# A nanobody against a bacterial STAS domain-containing protein

Target, a bacterial STAS domain-containing protein: MGYPYVLRAGGPLQVSTVHPAQRVIRAPAVLGLPTREEFRHAANELMDEMAEGNGQLVVDLSETREVDSSGLNVLVMIHRHASDRRQAVVLRGVGPQLEYLLVLTKLDDLFAFEPGVPTPPRG

Starting nanobody: QVQLQESGGGLVQPGGSLRLSCAASGDVSSIFLMGWYRQSPGKQRELVATILSDGDTVHVYSVKGRFTISRENAKNAWYLQMNSLKPEDTGVYYCHAVRQSFSGSWGQGTQVTVSS

The site was mostly helical, with a largely nonpolar stretch formed by the target's Val76, Leu101, Leu104, Thr105 and Leu110, and polar residues such as Arg36, Ser69 and Asn73 nearby. The nanobody met it with its three variable loops (CDR1, CDR2 and CDR3) and part of its framework. Numbering runs sequentially along each chain and follows no antibody scheme.

All structures and binding effects described here were computed, and none was measured at the bench. A script chose the mutations, and each step was built on the running best and compared with it.

## The CDR3 loop

Step 1 changed the binder's phenylalanine 102 to glutamate. The phenylalanine had rested against the target's Gln97 and Leu101. The predicted effect was negative, and the starting design remained the running best. The variant could not be placed reliably on the target. A charged carboxylate is probably a poor substitute for a ring that covers a leucine.

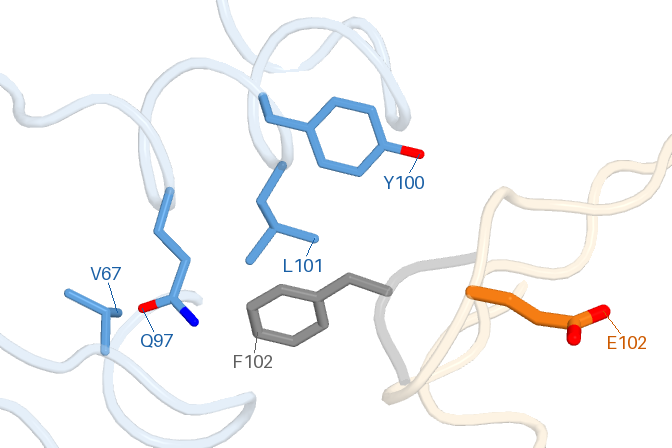
Phenylalanine 102 to glutamate, laid onto the earlier pose near the target's Val67, Gln97, Tyr100 and Leu101, with the old side chain gray, the new one orange and target residues blue. Dashes in these pictures mark polar contacts in a single prediction; the text follows the consensus of the predictions, so the two can differ.

In step 2, the binder's glutamine 100, which had no consistent target contact, went to glutamate. This had a positive predicted effect, and the variant became the running best. The new Glu100 formed a hydrogen bond with the target's Ser69. A carboxylate is a strong acceptor for a serine hydroxyl, which may explain the gain.

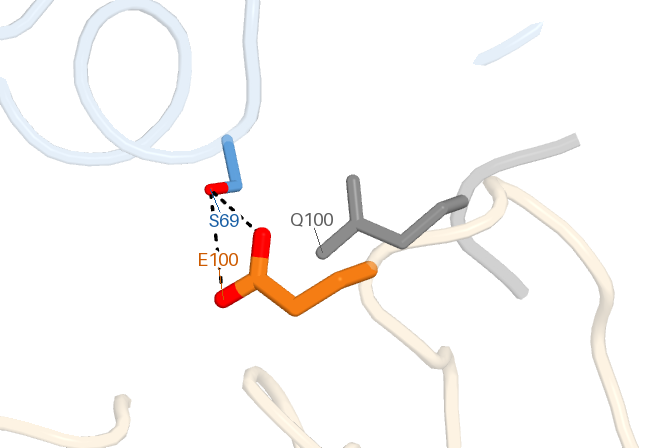
Glutamine 100 to glutamate, with the target's Ser69.

## CDR2 and its neighbors

Step 3 took the binder's threonine 57 to leucine. The threonine had only grazed the target's Arg80. The predicted effect was strongly negative, and no dependable bound arrangement emerged. So light a contact does not explain the loss, though the larger, nonpolar side chain may have disturbed the loop.

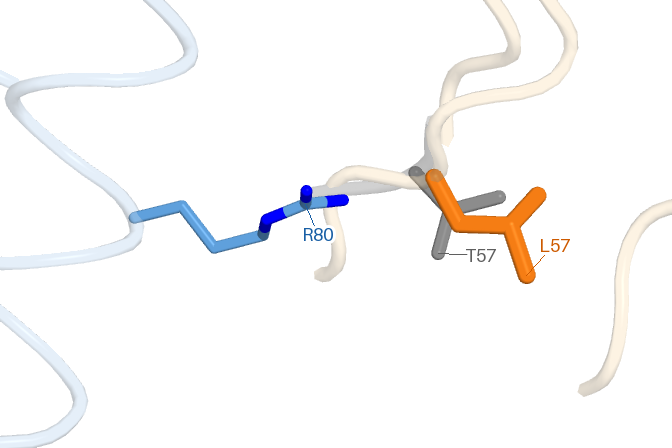
Threonine 57 to leucine, with the target's Arg80.

The binder's valine 58 lay against the target's Val76 and Leu110, and step 4 mutated it to tyrosine. The result was a large negative predicted effect. The position of the nanobody became uncertain, perhaps because a phenol ring could not fit where the compact valine had sat.

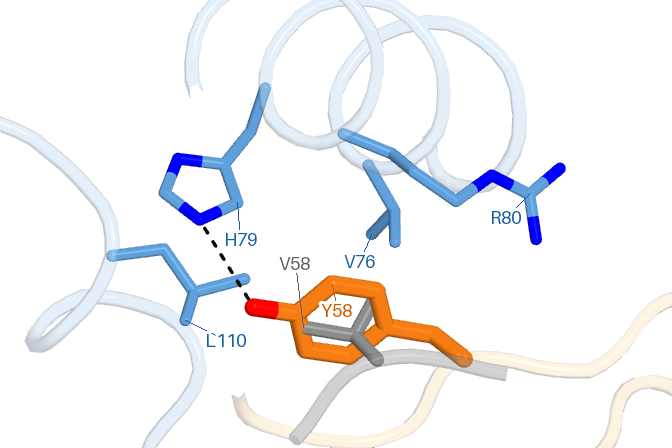
Valine 58 to tyrosine, with the target's Val76, His79, Arg80 and Leu110.

Step 5 combined leucine 52 to methionine with glutamate 100 to alanine. The binder's Leu52 had touched the target's Asn73 and Val76, while Glu100 had made the hydrogen bond to Ser69. Together they had a negative predicted effect, and the modelled complex was unreliable. Alanine cannot make that bond and methionine is more flexible than leucine, so either could have contributed.

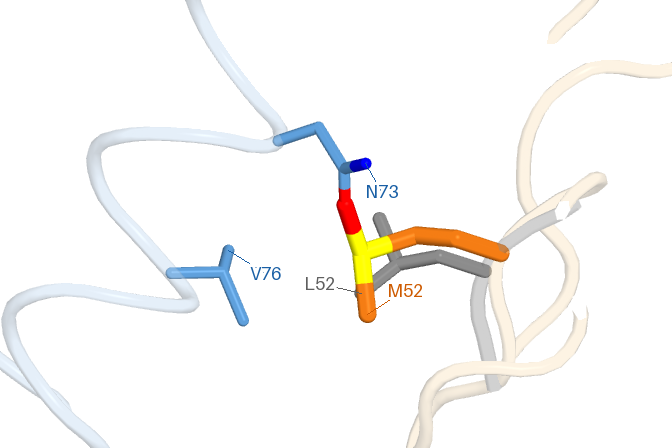
Leucine 52 to methionine, with the target's Asn73 and Val76.

Step 6 paired leucine 52 to phenylalanine with phenylalanine 102 to tryptophan. In the running best, the binder's Leu52 touched the target's Asn73 and Val76. Its Phe102 contacted Asp68, Gln97 and Leu101, with a backbone hydrogen bond to the target's Tyr100. The predicted effect was strongly positive, and this variant took over as the running best, with Glu100 retained.

Phe52 kept the leucine's partners and also reached the target's Leu72. Trp102 traded Gln97 for Ser69 and held the other contacts. Meanwhile, the binder's Asp56 gave up a salt bridge with the target's Arg80 and gained a hydrogen bond to Asn73. The broader rings plausibly covered the surface more fully, but the gain could not be assigned to either mutation alone.

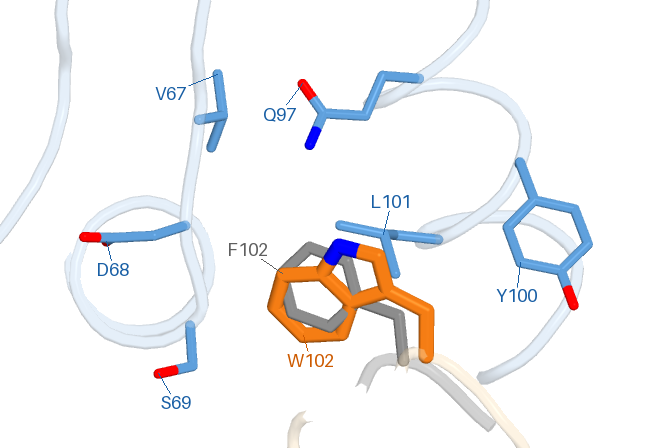
Phenylalanine 102 to tryptophan, with the target's Val67, Asp68, Ser69, Gln97, Tyr100 and Leu101.

## CDR1 and the contacts at Arg80

Step 7 changed phenylalanine 32 to leucine and threonine 57 to isoleucine. The binder's Phe32 had lain against the target's Ser69 and Leu72, and Thr57 by then made a backbone hydrogen bond to Arg80. The pair's predicted effect was strongly negative. Leu32 touched Ser69 but no longer Leu72, and the bond from the binder's Glu100 to Ser69 disappeared. Ile57 kept the backbone bond. Either the shorter reach at 32 or the nonpolar side chain at 57 could have been responsible.

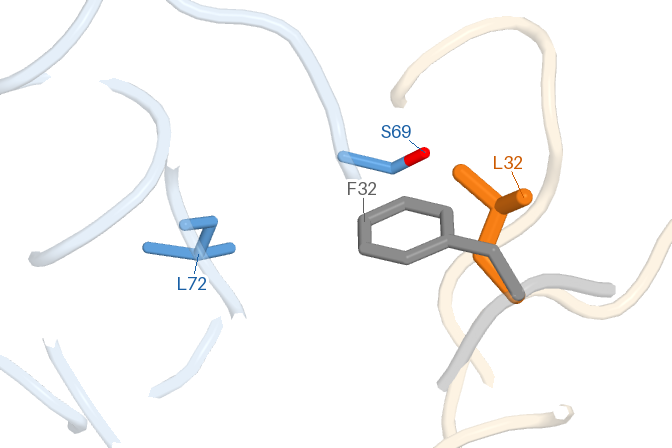
Phenylalanine 32 to leucine, with the target's Ser69 and Leu72.

Step 8 mutated the binder's threonine 57, backbone-bonded to the target's Arg80, to glycine. On predicted binding, the effect was large and negative. The bond survived, but the binder's Asp56 lost its hydrogen bond to Asn73, and Trp102 lost both its Ser69 contact and its bond to the target's Tyr100. Glycine may have loosened CDR2 enough to shift the whole nanobody.

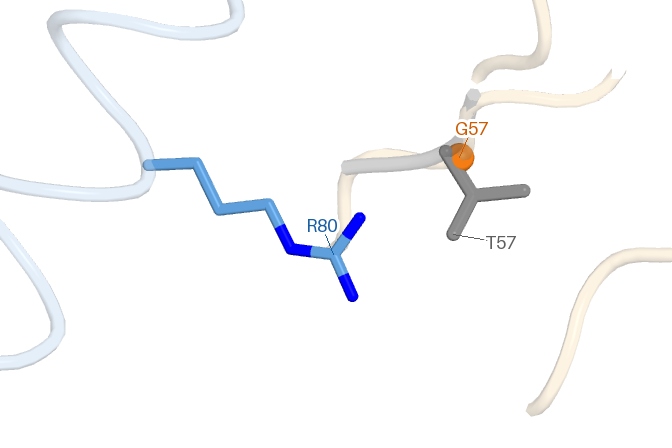
Threonine 57 to glycine, with the target's Arg80.

## From Leu107 across to CDR3

The binder's threonine 50 had only brushed the target's Leu107, and step 9 changed it to leucine. A strongly negative predicted effect followed. Leu50 settled against Leu107, but the binder's Val58 came away from the target's Leu110. The added bulk seemed to make its own contact at the cost of a neighboring one.

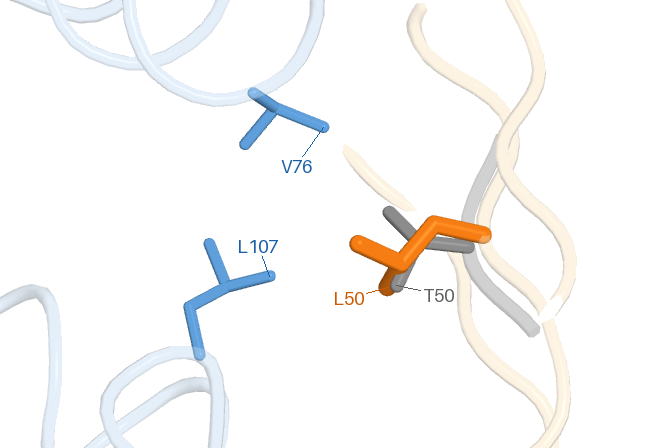
Threonine 50 to leucine, with the target's Val76 and Leu107.

Step 10 returned phenylalanine 52 to leucine and changed histidine 96 to phenylalanine. The binder's Phe52 had covered the target's Leu72, Asn73 and Val76, and His96 had touched Leu104. Here the predicted effect was strongly negative. Leu52 no longer reached Leu72, while Phe96 still met Leu104. The binder's Asp56 also left the target's Met77, and a salt bridge from framework Lys64 to the target's Asp84 broke. This was consistent with a useful ring at 52, although the mutation at 96 could equally have done the harm.

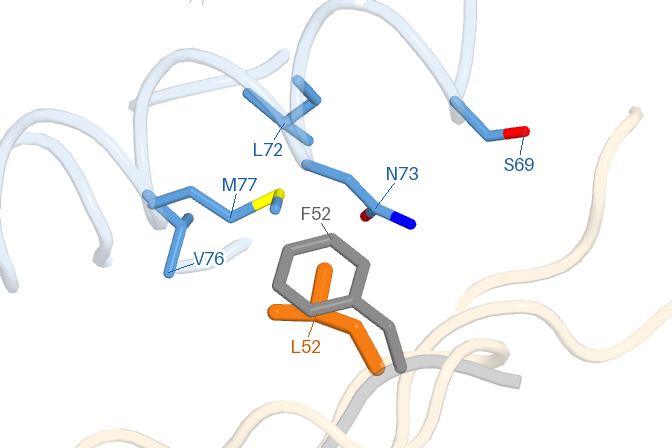
Phenylalanine 52 to leucine, with the target's Ser69, Leu72, Asn73, Val76 and Met77.

In step 11, the binder's threonine 57, with its backbone bond to the target's Arg80, went to serine. The predicted effect was neutral, so the running best kept threonine. Ser57 preserved the bond, though the binder's Val58 lost touch with the target's Leu110. Since glycine and isoleucine had also preserved it, that bond could not explain the differences. A small side chain with a hydroxyl may help hold the loop's shape.

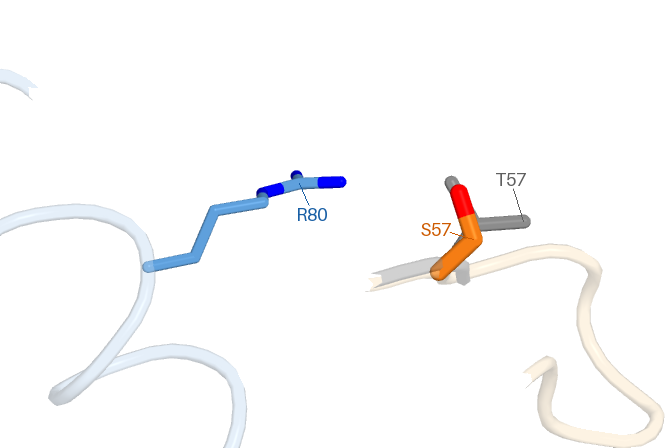
Threonine 57 to serine, with the target's Arg80.

Step 12 took the binder's tryptophan 102 to isoleucine. The tryptophan had spanned the target's Asp68, Ser69 and Leu101 and made a backbone bond to Tyr100. The predicted effect came out negative. Ile102 touched the target's Tyr100 and Leu101, but the hydrogen bond and the contacts with Asp68 and Ser69 were gone. Taken with the glutamate variant, this suggested that the position favored a broad aromatic ring, and that nonpolar character alone was not enough.

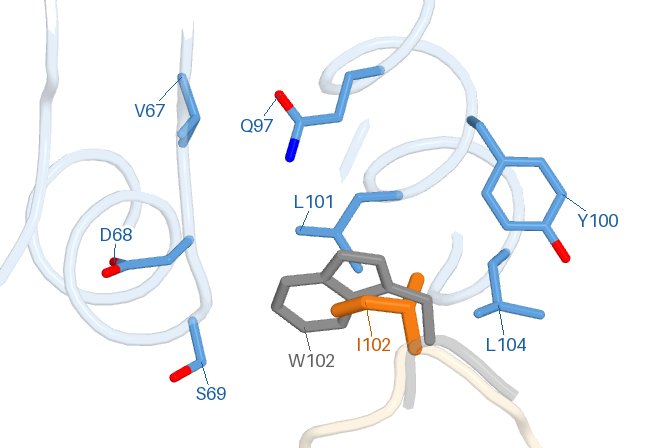
Tryptophan 102 to isoleucine, with the target's Val67, Asp68, Ser69, Gln97, Tyr100, Leu101 and Leu104.

## Around Leu104 and Thr105

Step 13 combined leucine 33 to serine with histidine 96 to tyrosine. The binder's Leu33 had rested on the target's Thr105, and His96 on Leu104. Their joint predicted effect was strongly negative, and no trustworthy placement was found. Serine may have left a gap over Thr105, or tyrosine may have crowded Leu104. Neither mutation was tested alone.

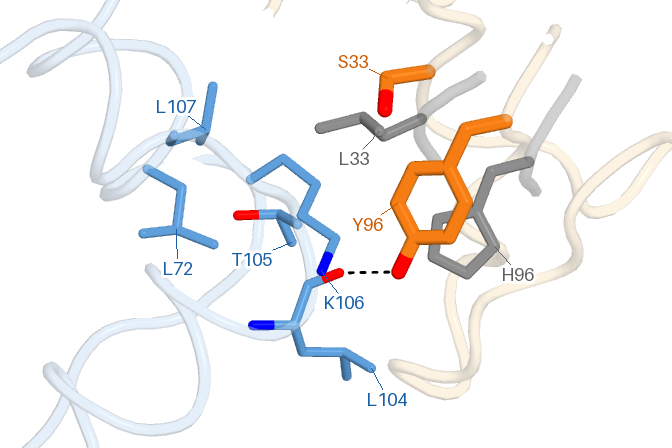
Histidine 96 to tyrosine and leucine 33 to serine, with the target's Leu72, Leu104, Thr105, Lys106 and Leu107.

## The helix carrying Asn73 and Val76

Step 14 changed phenylalanine 52 to tyrosine and aspartate 56 to leucine. The binder's Phe52 had sat over the target's Leu72, Asn73 and Val76, while Asp56 had hydrogen-bonded to Asn73 and touched Met77. The predicted effect was negative by a wide margin, and the binding geometry was left in doubt. Tyrosine may have pushed a hydroxyl into a nonpolar spot, and a leucine side chain cannot bond to Asn73. The two possibilities could not be separated.

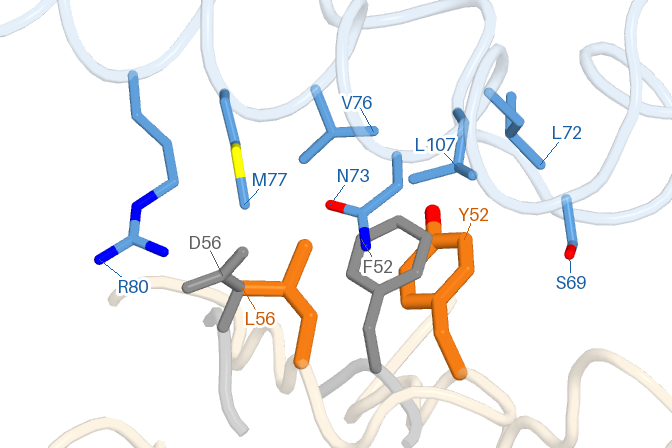
Phenylalanine 52 to tyrosine and aspartate 56 to leucine, with the target's Ser69, Leu72, Asn73, Val76, Met77, Arg80 and Leu107.

Step 15 made the mutations threonine 50 to tyrosine and valine 58 to isoleucine. The binder's Thr50 had been in marginal contact with the target's Leu107, and Val58 had met Val76 and Leu110. These gave a strongly negative predicted effect. Tyr50 reached Thr105 and Leu107, but Ile58 retained only Val76. In CDR3, Val98 left the target's Leu104, and Trp102 lost its bond to the target's Tyr100. The extra volume, at either position or both, probably tilted the nanobody.

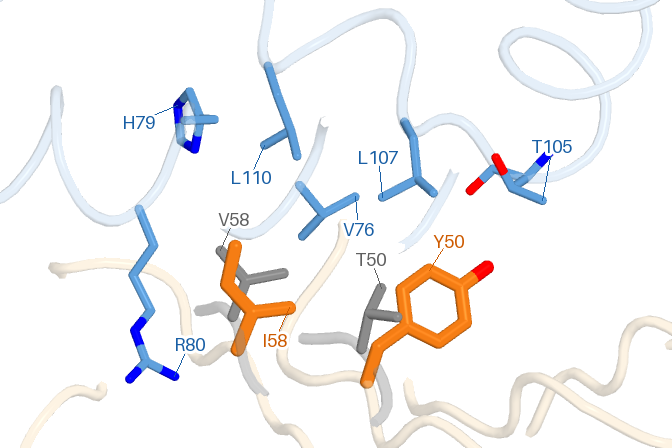
Valine 58 to isoleucine and threonine 50 to tyrosine, with the target's Val76, His79, Arg80, Thr105, Leu107 and Leu110.

In step 16, the binder's valine 58, in contact with the target's Val76 and Leu110, went to proline. The predicted effect was strongly negative. Pro58 kept Val76 but lost Leu110. The binder's Asp56 contact with Met77 and its Lys64 salt bridge to Asp84 also vanished. Proline restricts the backbone and lacks an amide hydrogen, so it may have distorted this stretch of the nanobody.

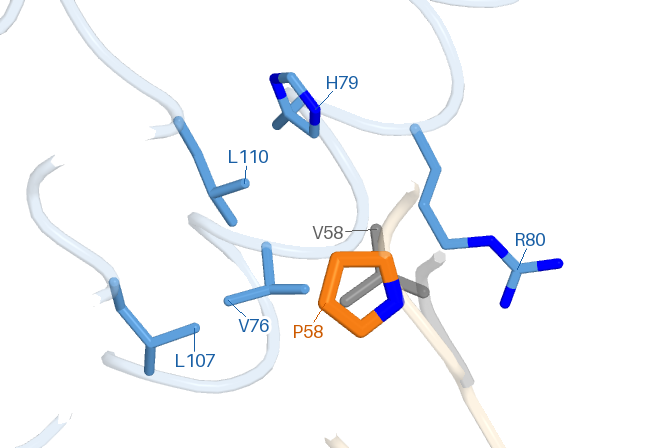
Valine 58 to proline, with the target's Val76, His79, Arg80, Leu107 and Leu110.

## The design and its interface

The best design overall came from step 6. It carried leucine 52 to phenylalanine, glutamine 100 to glutamate and phenylalanine 102 to tryptophan. Its interface was modelled with confidence, and its predicted binding was far better than that of the starting nanobody.

Final nanobody: QVQLQESGGGLVQPGGSLRLSCAASGDVSSIFLMGWYRQSPGKQRELVATIFSDGDTVHVYSVKGRFTISRENAKNAWYLQMNSLKPEDTGVYYCHAVRESWSGSWGQGTQVTVSS

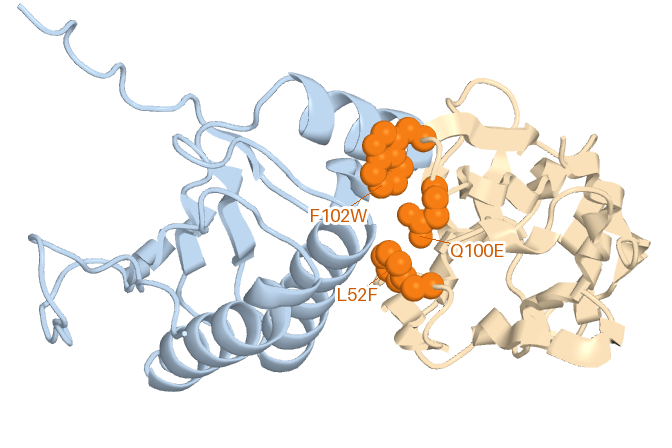
The whole final complex, with the target pale blue, the binder pale orange and the side chains that differ from the start as orange spheres.

The predictions favored a large aromatic residue at binder position 102, spanning the target's Asp68, Ser69 and Leu101, and a glutamate at 100 to bond with Ser69. They also favored phenylalanine at 52, over Leu72, Asn73 and Val76, although its contribution was never isolated. Position 58 did best with a compact valine against Val76 and Leu110, position 57 with threonine or serine, and position 50 with its small threonine.

The binder's Phe32, Leu33, Asp56 and His96 were changed only in pairs, so the case for keeping them was weaker. Other contacts went untested: the binder's Tyr37, Leu47 and Val98 along the target's Leu104 to Leu110 stretch, and salt bridges from Asp54 to the target's Arg36 and from Lys64 to its Asp84.

The predictions argued against added bulk at binder positions 50 and 58, proline at 58, glycine or a large nonpolar residue at 57, and a charged or smaller aliphatic residue at 102. A new contact was best judged by whether the rest of the interface survived it.